Engineer: The target is the DRBM domain of Ribonuclease 3-like protein 2 from Arabidopsis thaliana: EPIVTLDDLQKQPQPVSMLFKLCHKHKKRIDIKNWKDGNVSIAVIYLDDELLASGRAENKDIARLIAAKEALRKLSE

The starting binder is a 115-residue nanobody: QLQLVESGGGLVQAGGSMRLSCAASRNSGNFEVGWHRQAPGKQRELVAKIILQVQNYADSVKGRFTISRDNTKNTVYLQMNSLKVEDTAVYYCAAYMHRTDDEYWGQGTQVTVSS

This is the structural model for those sequences.
């Protein structure tokens, strides 16, 4: 059973929150790490200790959003 | 626990090209992997690093060096073009795990650029 369904993808007004909620529902550990390289913020997402997705933006919240959307997409495949 | 082995270094003439390889003893896909270099009498400096599809380069090498990763071979490459005498250094591969702060280093490979 996929962690993220097509219906879930269509209902993602808050991708970071949705990712955490869906992963917890399926008893998966999700972890986001953030850091800066110069003026660019980077976010990476681990699922059960495996690097799943990343995002890059000048704004930290946007980097996290990009990473979360990529994670949701990968988990729907 | 993660071993890194650099290869591909040697002597090259200015203007030439060289490719370094960093082979990991096991799957390094969860790590940020990068190249650092240290010239005699200078501090070690970041050259390039990669995590997933995100790359970062030192200003001194932008446009000349390209970092890439082949996860099927657990190997990270540094393609160095338009080499300058100033690129002469020992090049070290490093892997860093952001979730755990684990850090691993190779023993280094010498790159010498002659004019």
């Amino acid at each position: 059973e996929p962690i993220v369904t097509l219906d879930d993808l269509q209902k993602q007004p808050q991708p970071v929150s949705m990712l955490f909620k869906l992963c917890h529902k399926h008893k998966k550990r999700i972890d986001i790490k953030n850091w800066k390289d110069g003026n660019v913020s980077i976010a990476v997402i681990y699922l059960d200790d495996e690097l799943l997705a990343s995002g890059r933006a000048e704004n930290k919240d946007i980097a996290r959003l990009i990473a979360a959307k990529e994670a949701l997409r990968k988990l729907s495949e | 626990q993660l071993q890194l082995v650099e290869s591909g270094g040697g002597l090259v003439q200015a203007g030439g090209s060289m490719r370094l390889s960093c082979a990991a003893s096991r799957n390094s896909g969860n790590f940020e992997v990068g190249w650092h270099r240290q010239a005699p009498g200078k501090q070690r400096e970041l050259v390039a690093k990669i995590i997933l599809q995100v790359q970062n380069y030192a200003d001194s090498v932008k446009g000349r060096f390209t970092i890439s990763r082949d996860n099927t071979k657990n190997t990270v490459y540094l393609q160095m073009n338009s080499l300058k005498v100033e690129d002469t250094a020992v090049y070290y591969c490093a892997a860093y795990m952001h979730r755990t702060d684990d850090e691993y280093w190779g023993q280094g490979t010498q790159v010498t650029v002659s004019s």

How does it sit?

Analyst: The prediction cannot place it reliably on the target. All structures and binding outcomes here come from computation, not experiment. Numbering runs sequentially along each chain, without an antibody scheme.

Engineer: Tell me whether p.Ile51Val, in the binder's CDR2, leaves binding better or worse than the start.

Analyst: Worse, by prediction. Valine is one carbon smaller, but neither design has a dependable pose, so contacts cannot explain it. The start remains the incumbent.

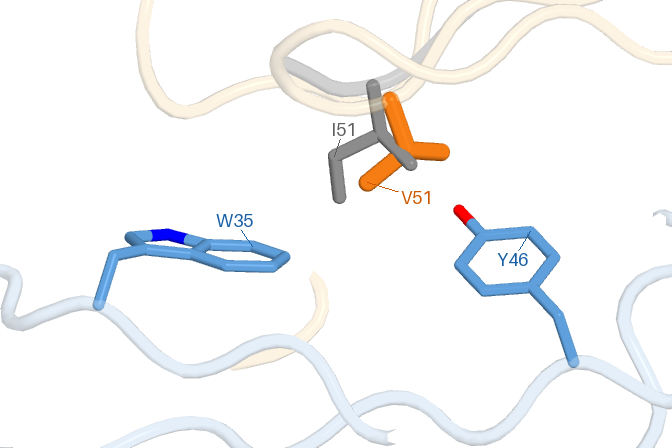
Binder edit p.Ile51Val near target Trp35 and Tyr46, with the old binder laid onto the new pose, the old side chain gray, the new one orange and target residues blue. Here and below, any dashes link polar atoms that lie close in one sampled model; the text follows the consensus of the predictions, so the two can differ.

Engineer: Is p.Asn30Arg, in CDR1, likely to strengthen binding?

Analyst: No, it is predicted to weaken it. With this long, positive side chain, the binder's placement is still uncertain.

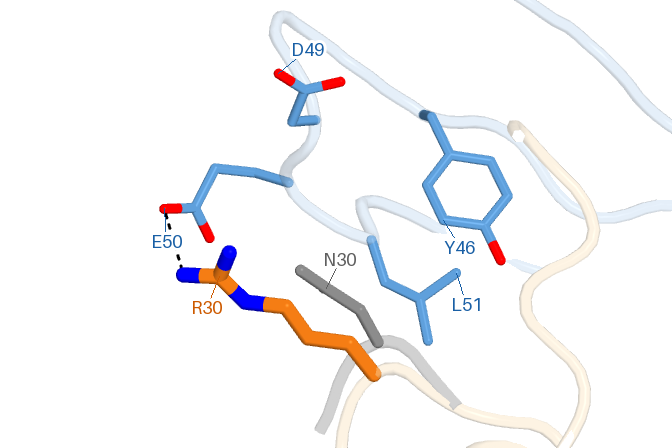
Binder edit p.Asn30Arg with target Tyr46, Asp49, Glu50 and Leu51.

Engineer: So if I introduce p.Arg99Tyr in CDR3, does binding go down?

Analyst: Yes, predicted binding drops. Trading the charge for an aromatic ring yields no trustworthy interface to interpret.

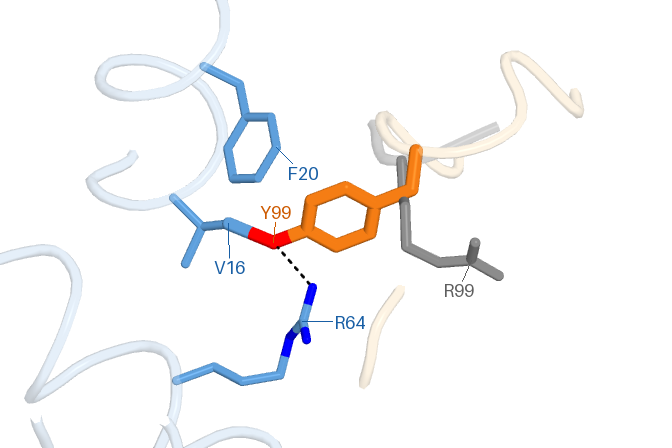
Binder edit p.Arg99Tyr with target Val16, Phe20 and Arg64, the old binder laid onto the new pose.

Engineer: Give me a call on p.Asn30Trp in CDR1: keep, cut, or indifferent?

Analyst: Cut; modelled binding worsens. A bulky ring replaces the small amide, and the pose stays unresolved.

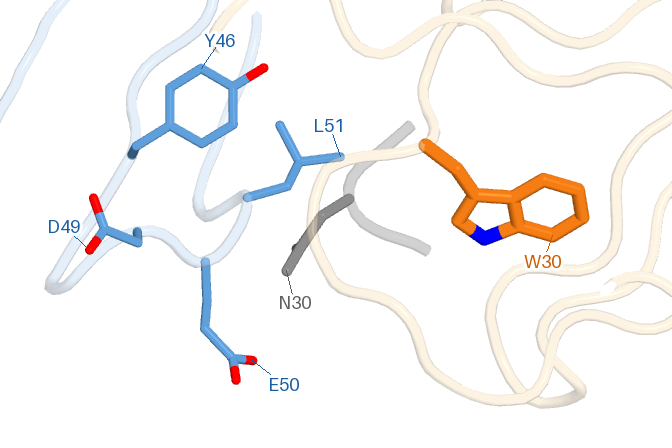
Binder edit p.Asn30Trp with target Tyr46, Asp49, Glu50 and Leu51.

Engineer: Does p.Asn30Tyr render the binder less effective?

Analyst: Yes, less effective in the prediction, again without a settled pose. All three larger replacements lose, so size may matter here, though no contacts confirm that.

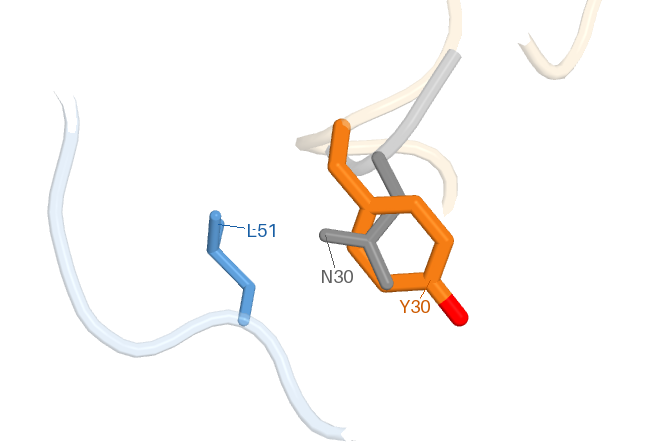
Binder edit p.Asn30Tyr with target Leu51, the old binder laid onto the new pose.

Engineer: Tell me whether p.Arg99Thr in CDR3 leaves binding better or worse than the incumbent.

Analyst: Worse, as computed. Threonine is short and neutral, and this variant cannot be placed reliably either. The start stays.

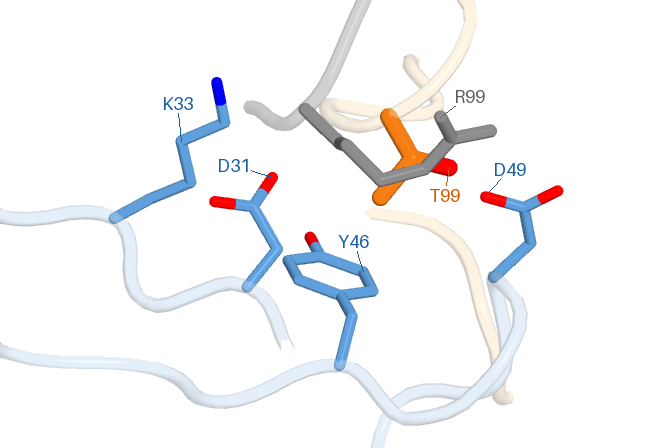
Binder edit p.Arg99Thr with target Asp31, Lys33, Tyr46 and Asp49.

Engineer: Are p.Val54Leu and p.Gln55Ile together, in CDR2, likely to strengthen binding?

Analyst: Yes, predicted binding is far better, and a defined pose appears. Binder Leu54 rests against target Ile42, Ser54 and Arg56, while binder Ile55 makes a backbone hydrogen bond to target Arg56. The added nonpolar surface may seat CDR2 on the target's strands, though neither edit can take the credit alone. Both carry forward in the new incumbent.

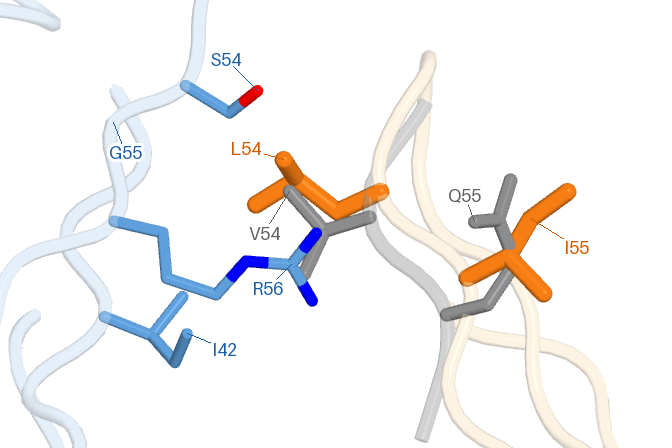
Binder edits p.Val54Leu and p.Gln55Ile with target Ile42, Ser54, Gly55 and Arg56.

Engineer: Binder Ile55 bonds to target Arg56 through its backbone. So if I introduce p.Ile55Gly, does binding go down?

Analyst: Yes, it is expected to drop. That bond survives, and binder Ile51 gains contact with target Trp35. However, binder Gln53 loses its hydrogen bond to target Ser54, and binder Leu54 leaves target Ile42. Glycine's flexibility probably loosens the loop, disturbing its neighbours.

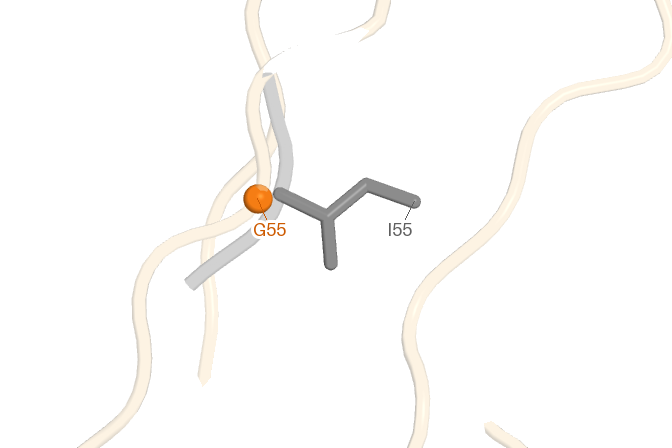
Binder edit p.Ile55Gly, with no target residue close enough to draw.

Engineer: Binder Asn56, in CDR2, hydrogen-bonds to target Asp37. Give me a call on p.Asn56Thr: keep, cut, or indifferent?

Analyst: Keep; predicted binding improves, and this becomes the incumbent. Threonine bonds to the same aspartate, so the contacts do not explain the gain. Its branched side chain may favor an extended backbone alongside the target's strands.

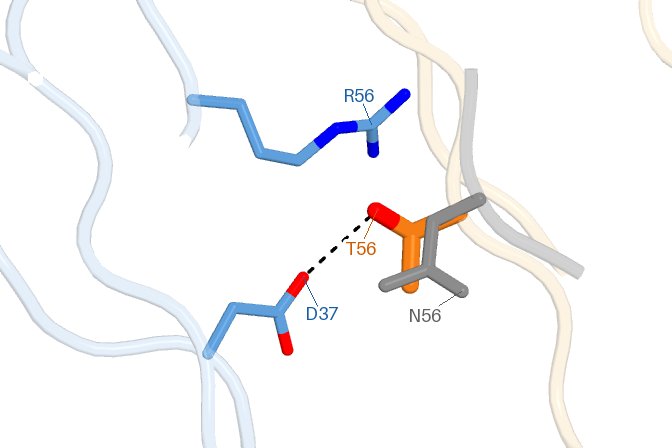
Binder edit p.Asn56Thr with target Asp37 and Arg56.

Engineer: Binder Met97, in CDR3, lies against target Tyr46. Does p.Met97Phe render the binder less effective?

Analyst: Yes, less effective as modelled. Phenylalanine still meets that tyrosine, but a rigid ring may fit the space less easily than flexible methionine.

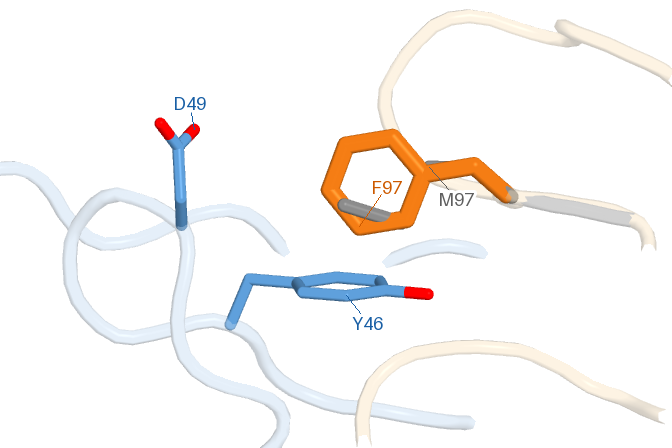
Binder edit p.Met97Phe with target Tyr46 and Asp49.

Engineer: Binder Arg99 now contacts target Asp31, Tyr46 and Asp49, forming a salt bridge with the last. Tell me whether p.Arg99Tyr leaves binding better or worse than this incumbent.

Analyst: Worse, by prediction. Tyrosine retains the packing and hydrogen-bonds to target Arg29 and Asp49, but the salt bridge is gone. Those bonds apparently cannot replace a positive charge beside the target's aspartates.

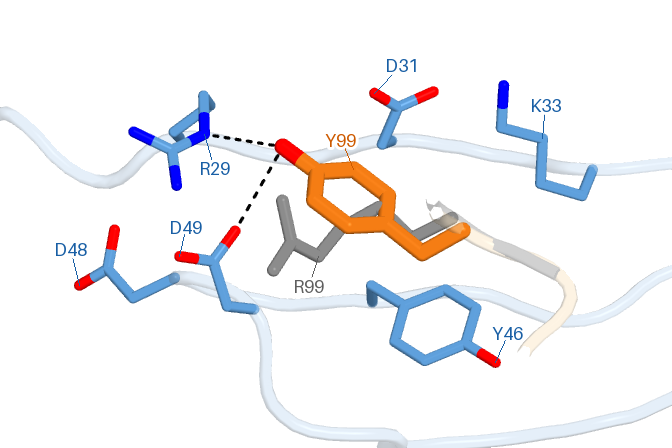
Binder edit p.Arg99Tyr with target Arg29, Asp31, Lys33, Tyr46, Asp48 and Asp49.

Engineer: Binder Leu54 touches target Ile42, Ser54 and Arg56, and binder Ile55 bonds to that arginine. So if I introduce p.Leu54Lys with p.Ile55Thr, does binding go down?

Analyst: Yes, computed binding falls sharply, and the pose is no longer reliable. Lysine would bring positive charge near target Arg56, and threonine reduces nonpolar surface. Either could contribute; this variant cannot separate them.

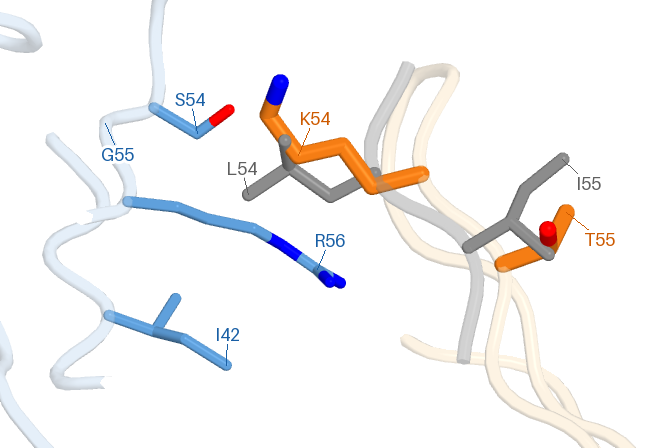
Binder edits p.Leu54Lys and p.Ile55Thr with target Ile42, Ser54, Gly55 and Arg56.

Engineer: Back at binder Met97, against target Tyr46: if I introduce p.Met97Asn, does binding go down?

Analyst: No, it goes up in the prediction, making this the incumbent. Asparagine only grazes the tyrosine, so extra contact is not the reason. Given that phenylalanine loses, the position seems to prefer something smaller or more polar.

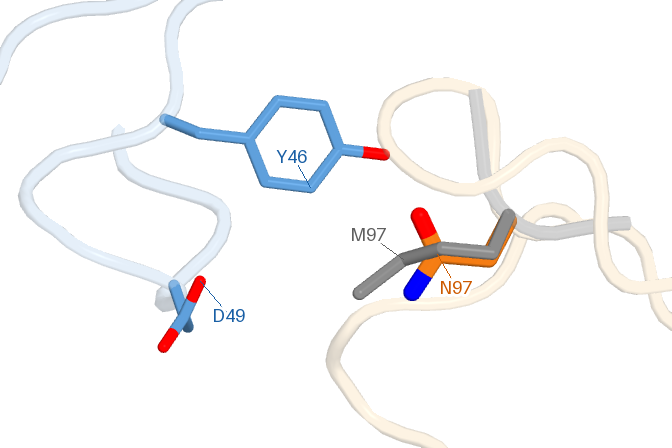
Binder edit p.Met97Asn with target Tyr46 and Asp49.

Engineer: Binder Leu52, in CDR2, lies along target Leu51, Ala53 and Ser54. Your call on p.Leu52Ile: keep, cut, or indifferent?

Analyst: Cut; modelled binding worsens. Isoleucine has the same partners, and binder Leu54 even gains contact with target Gly55, so the contacts leave the loss unexplained. Branching nearer the backbone may fit less comfortably.

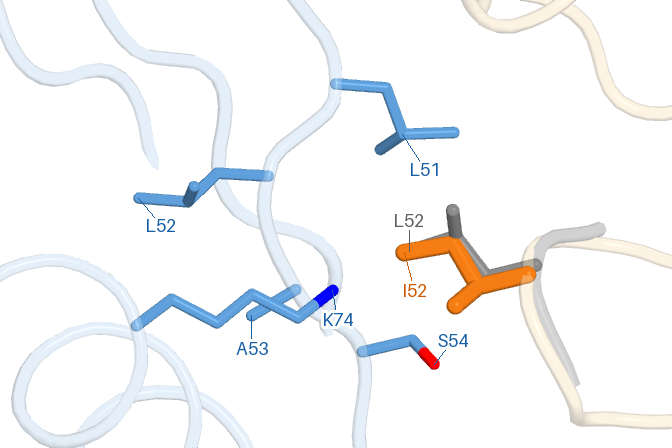
Binder edit p.Leu52Ile with target Leu51, Leu52, Ala53, Ser54 and Lys74.

Engineer: Binder Leu54 still sits on target Ile42, Ser54 and Arg56. Does p.Leu54Arg alone render the binder less effective?

Analyst: Yes, far less effective by prediction. Arginine hydrogen-bonds to target Ser54, including its backbone, and lies along target Ser54, Gly55 and Arg56, but no longer touches target Ile42. Binder Gln53 also loses its bond to target Ser54, and binder His98 its contact with target Lys33. Lost nonpolar packing and a like charge beside target Arg56 probably outweigh the new bonds.

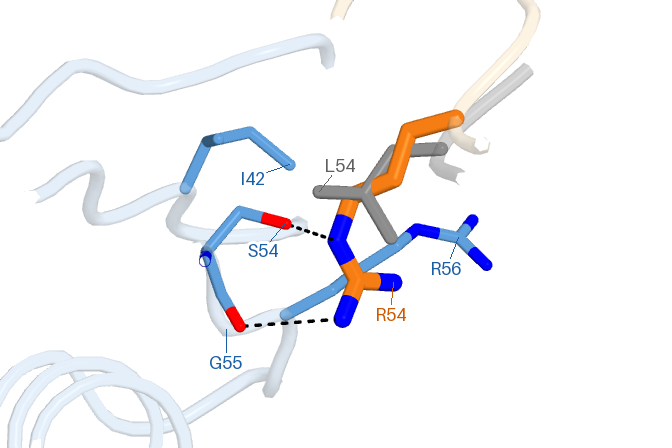
Binder edit p.Leu54Arg with target Ile42, Ser54, Gly55 and Arg56.

Engineer: Binder Ile51, in CDR2, nestles against target Val44 and Leu51. Tell me whether p.Ile51Glu leaves binding better or worse than the incumbent.

Analyst: Far worse, as computed, with no dependable placement left. Burying a carboxylate against those nonpolar residues would likely cost it its surrounding water without supplying a partner.

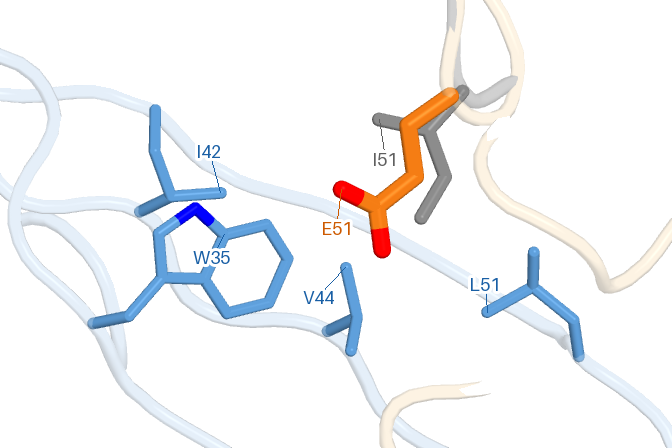
Binder edit p.Ile51Glu with target Trp35, Ile42, Val44 and Leu51, the variant laid onto the earlier design's pose.

Engineer: Which design is best overall?

Analyst: The one carrying p.Val54Leu, p.Gln55Ile, p.Asn56Thr and p.Met97Asn. It is predicted to bind far better than the start, with a confidently modelled interface. Its sequence is: QLQLVESGGGLVQAGGSMRLSCAASRNSGNFEVGWHRQAPGKQRELVAKIILQLITYADSVKGRFTISRDNTKNTVYLQMNSLKVEDTAVYYCAAYNHRTDDEYWGQGTQVTVSS

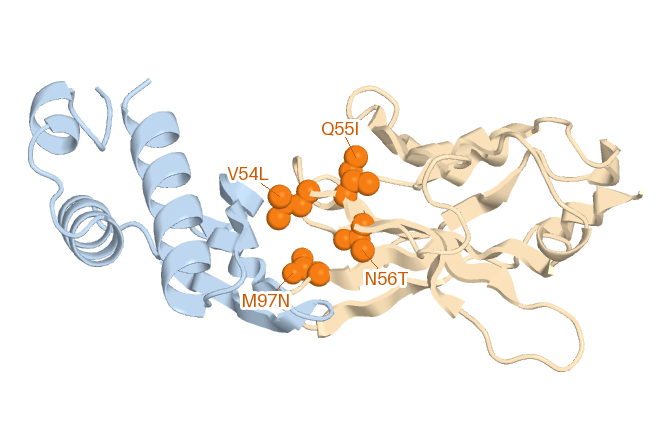
The whole final complex, with the target pale blue, the binder pale orange and side chains that differ from the start as orange spheres.

Engineer: What does this target want from a binder?

Analyst: The predictions favor a largely nonpolar CDR2 laid across the target's strands: binder Ile51 on target Val44 and Leu51, binder Leu52 along target Leu51, Ala53 and Ser54, and binder Leu54 reaching target Ile42. Polar links surround this patch. Binder Gln53 bonds to target Ser54, the backbone of binder Ile55 to target Arg56, and binder Thr56 to target Asp37, which also forms a salt bridge with binder Lys49.

In CDR3, they favor a small polar residue at 97 and arginine at 99, paired with target Asp49 despite the nearby target Arg29. Binder His98, never varied, rests on target Lys33, Trp35 and Tyr46. In CDR1, binder Asn30 hydrogen-bonds with target Tyr46, Asp49 and Leu51, though the evidence against enlarging it comes only from designs with uncertain poses.

Above all, the predictions disfavor glutamate at binder position 51 and positive charge at 54. They also argue against isoleucine at 52, glycine at 55, phenylalanine at 97 and removing the charge at 99.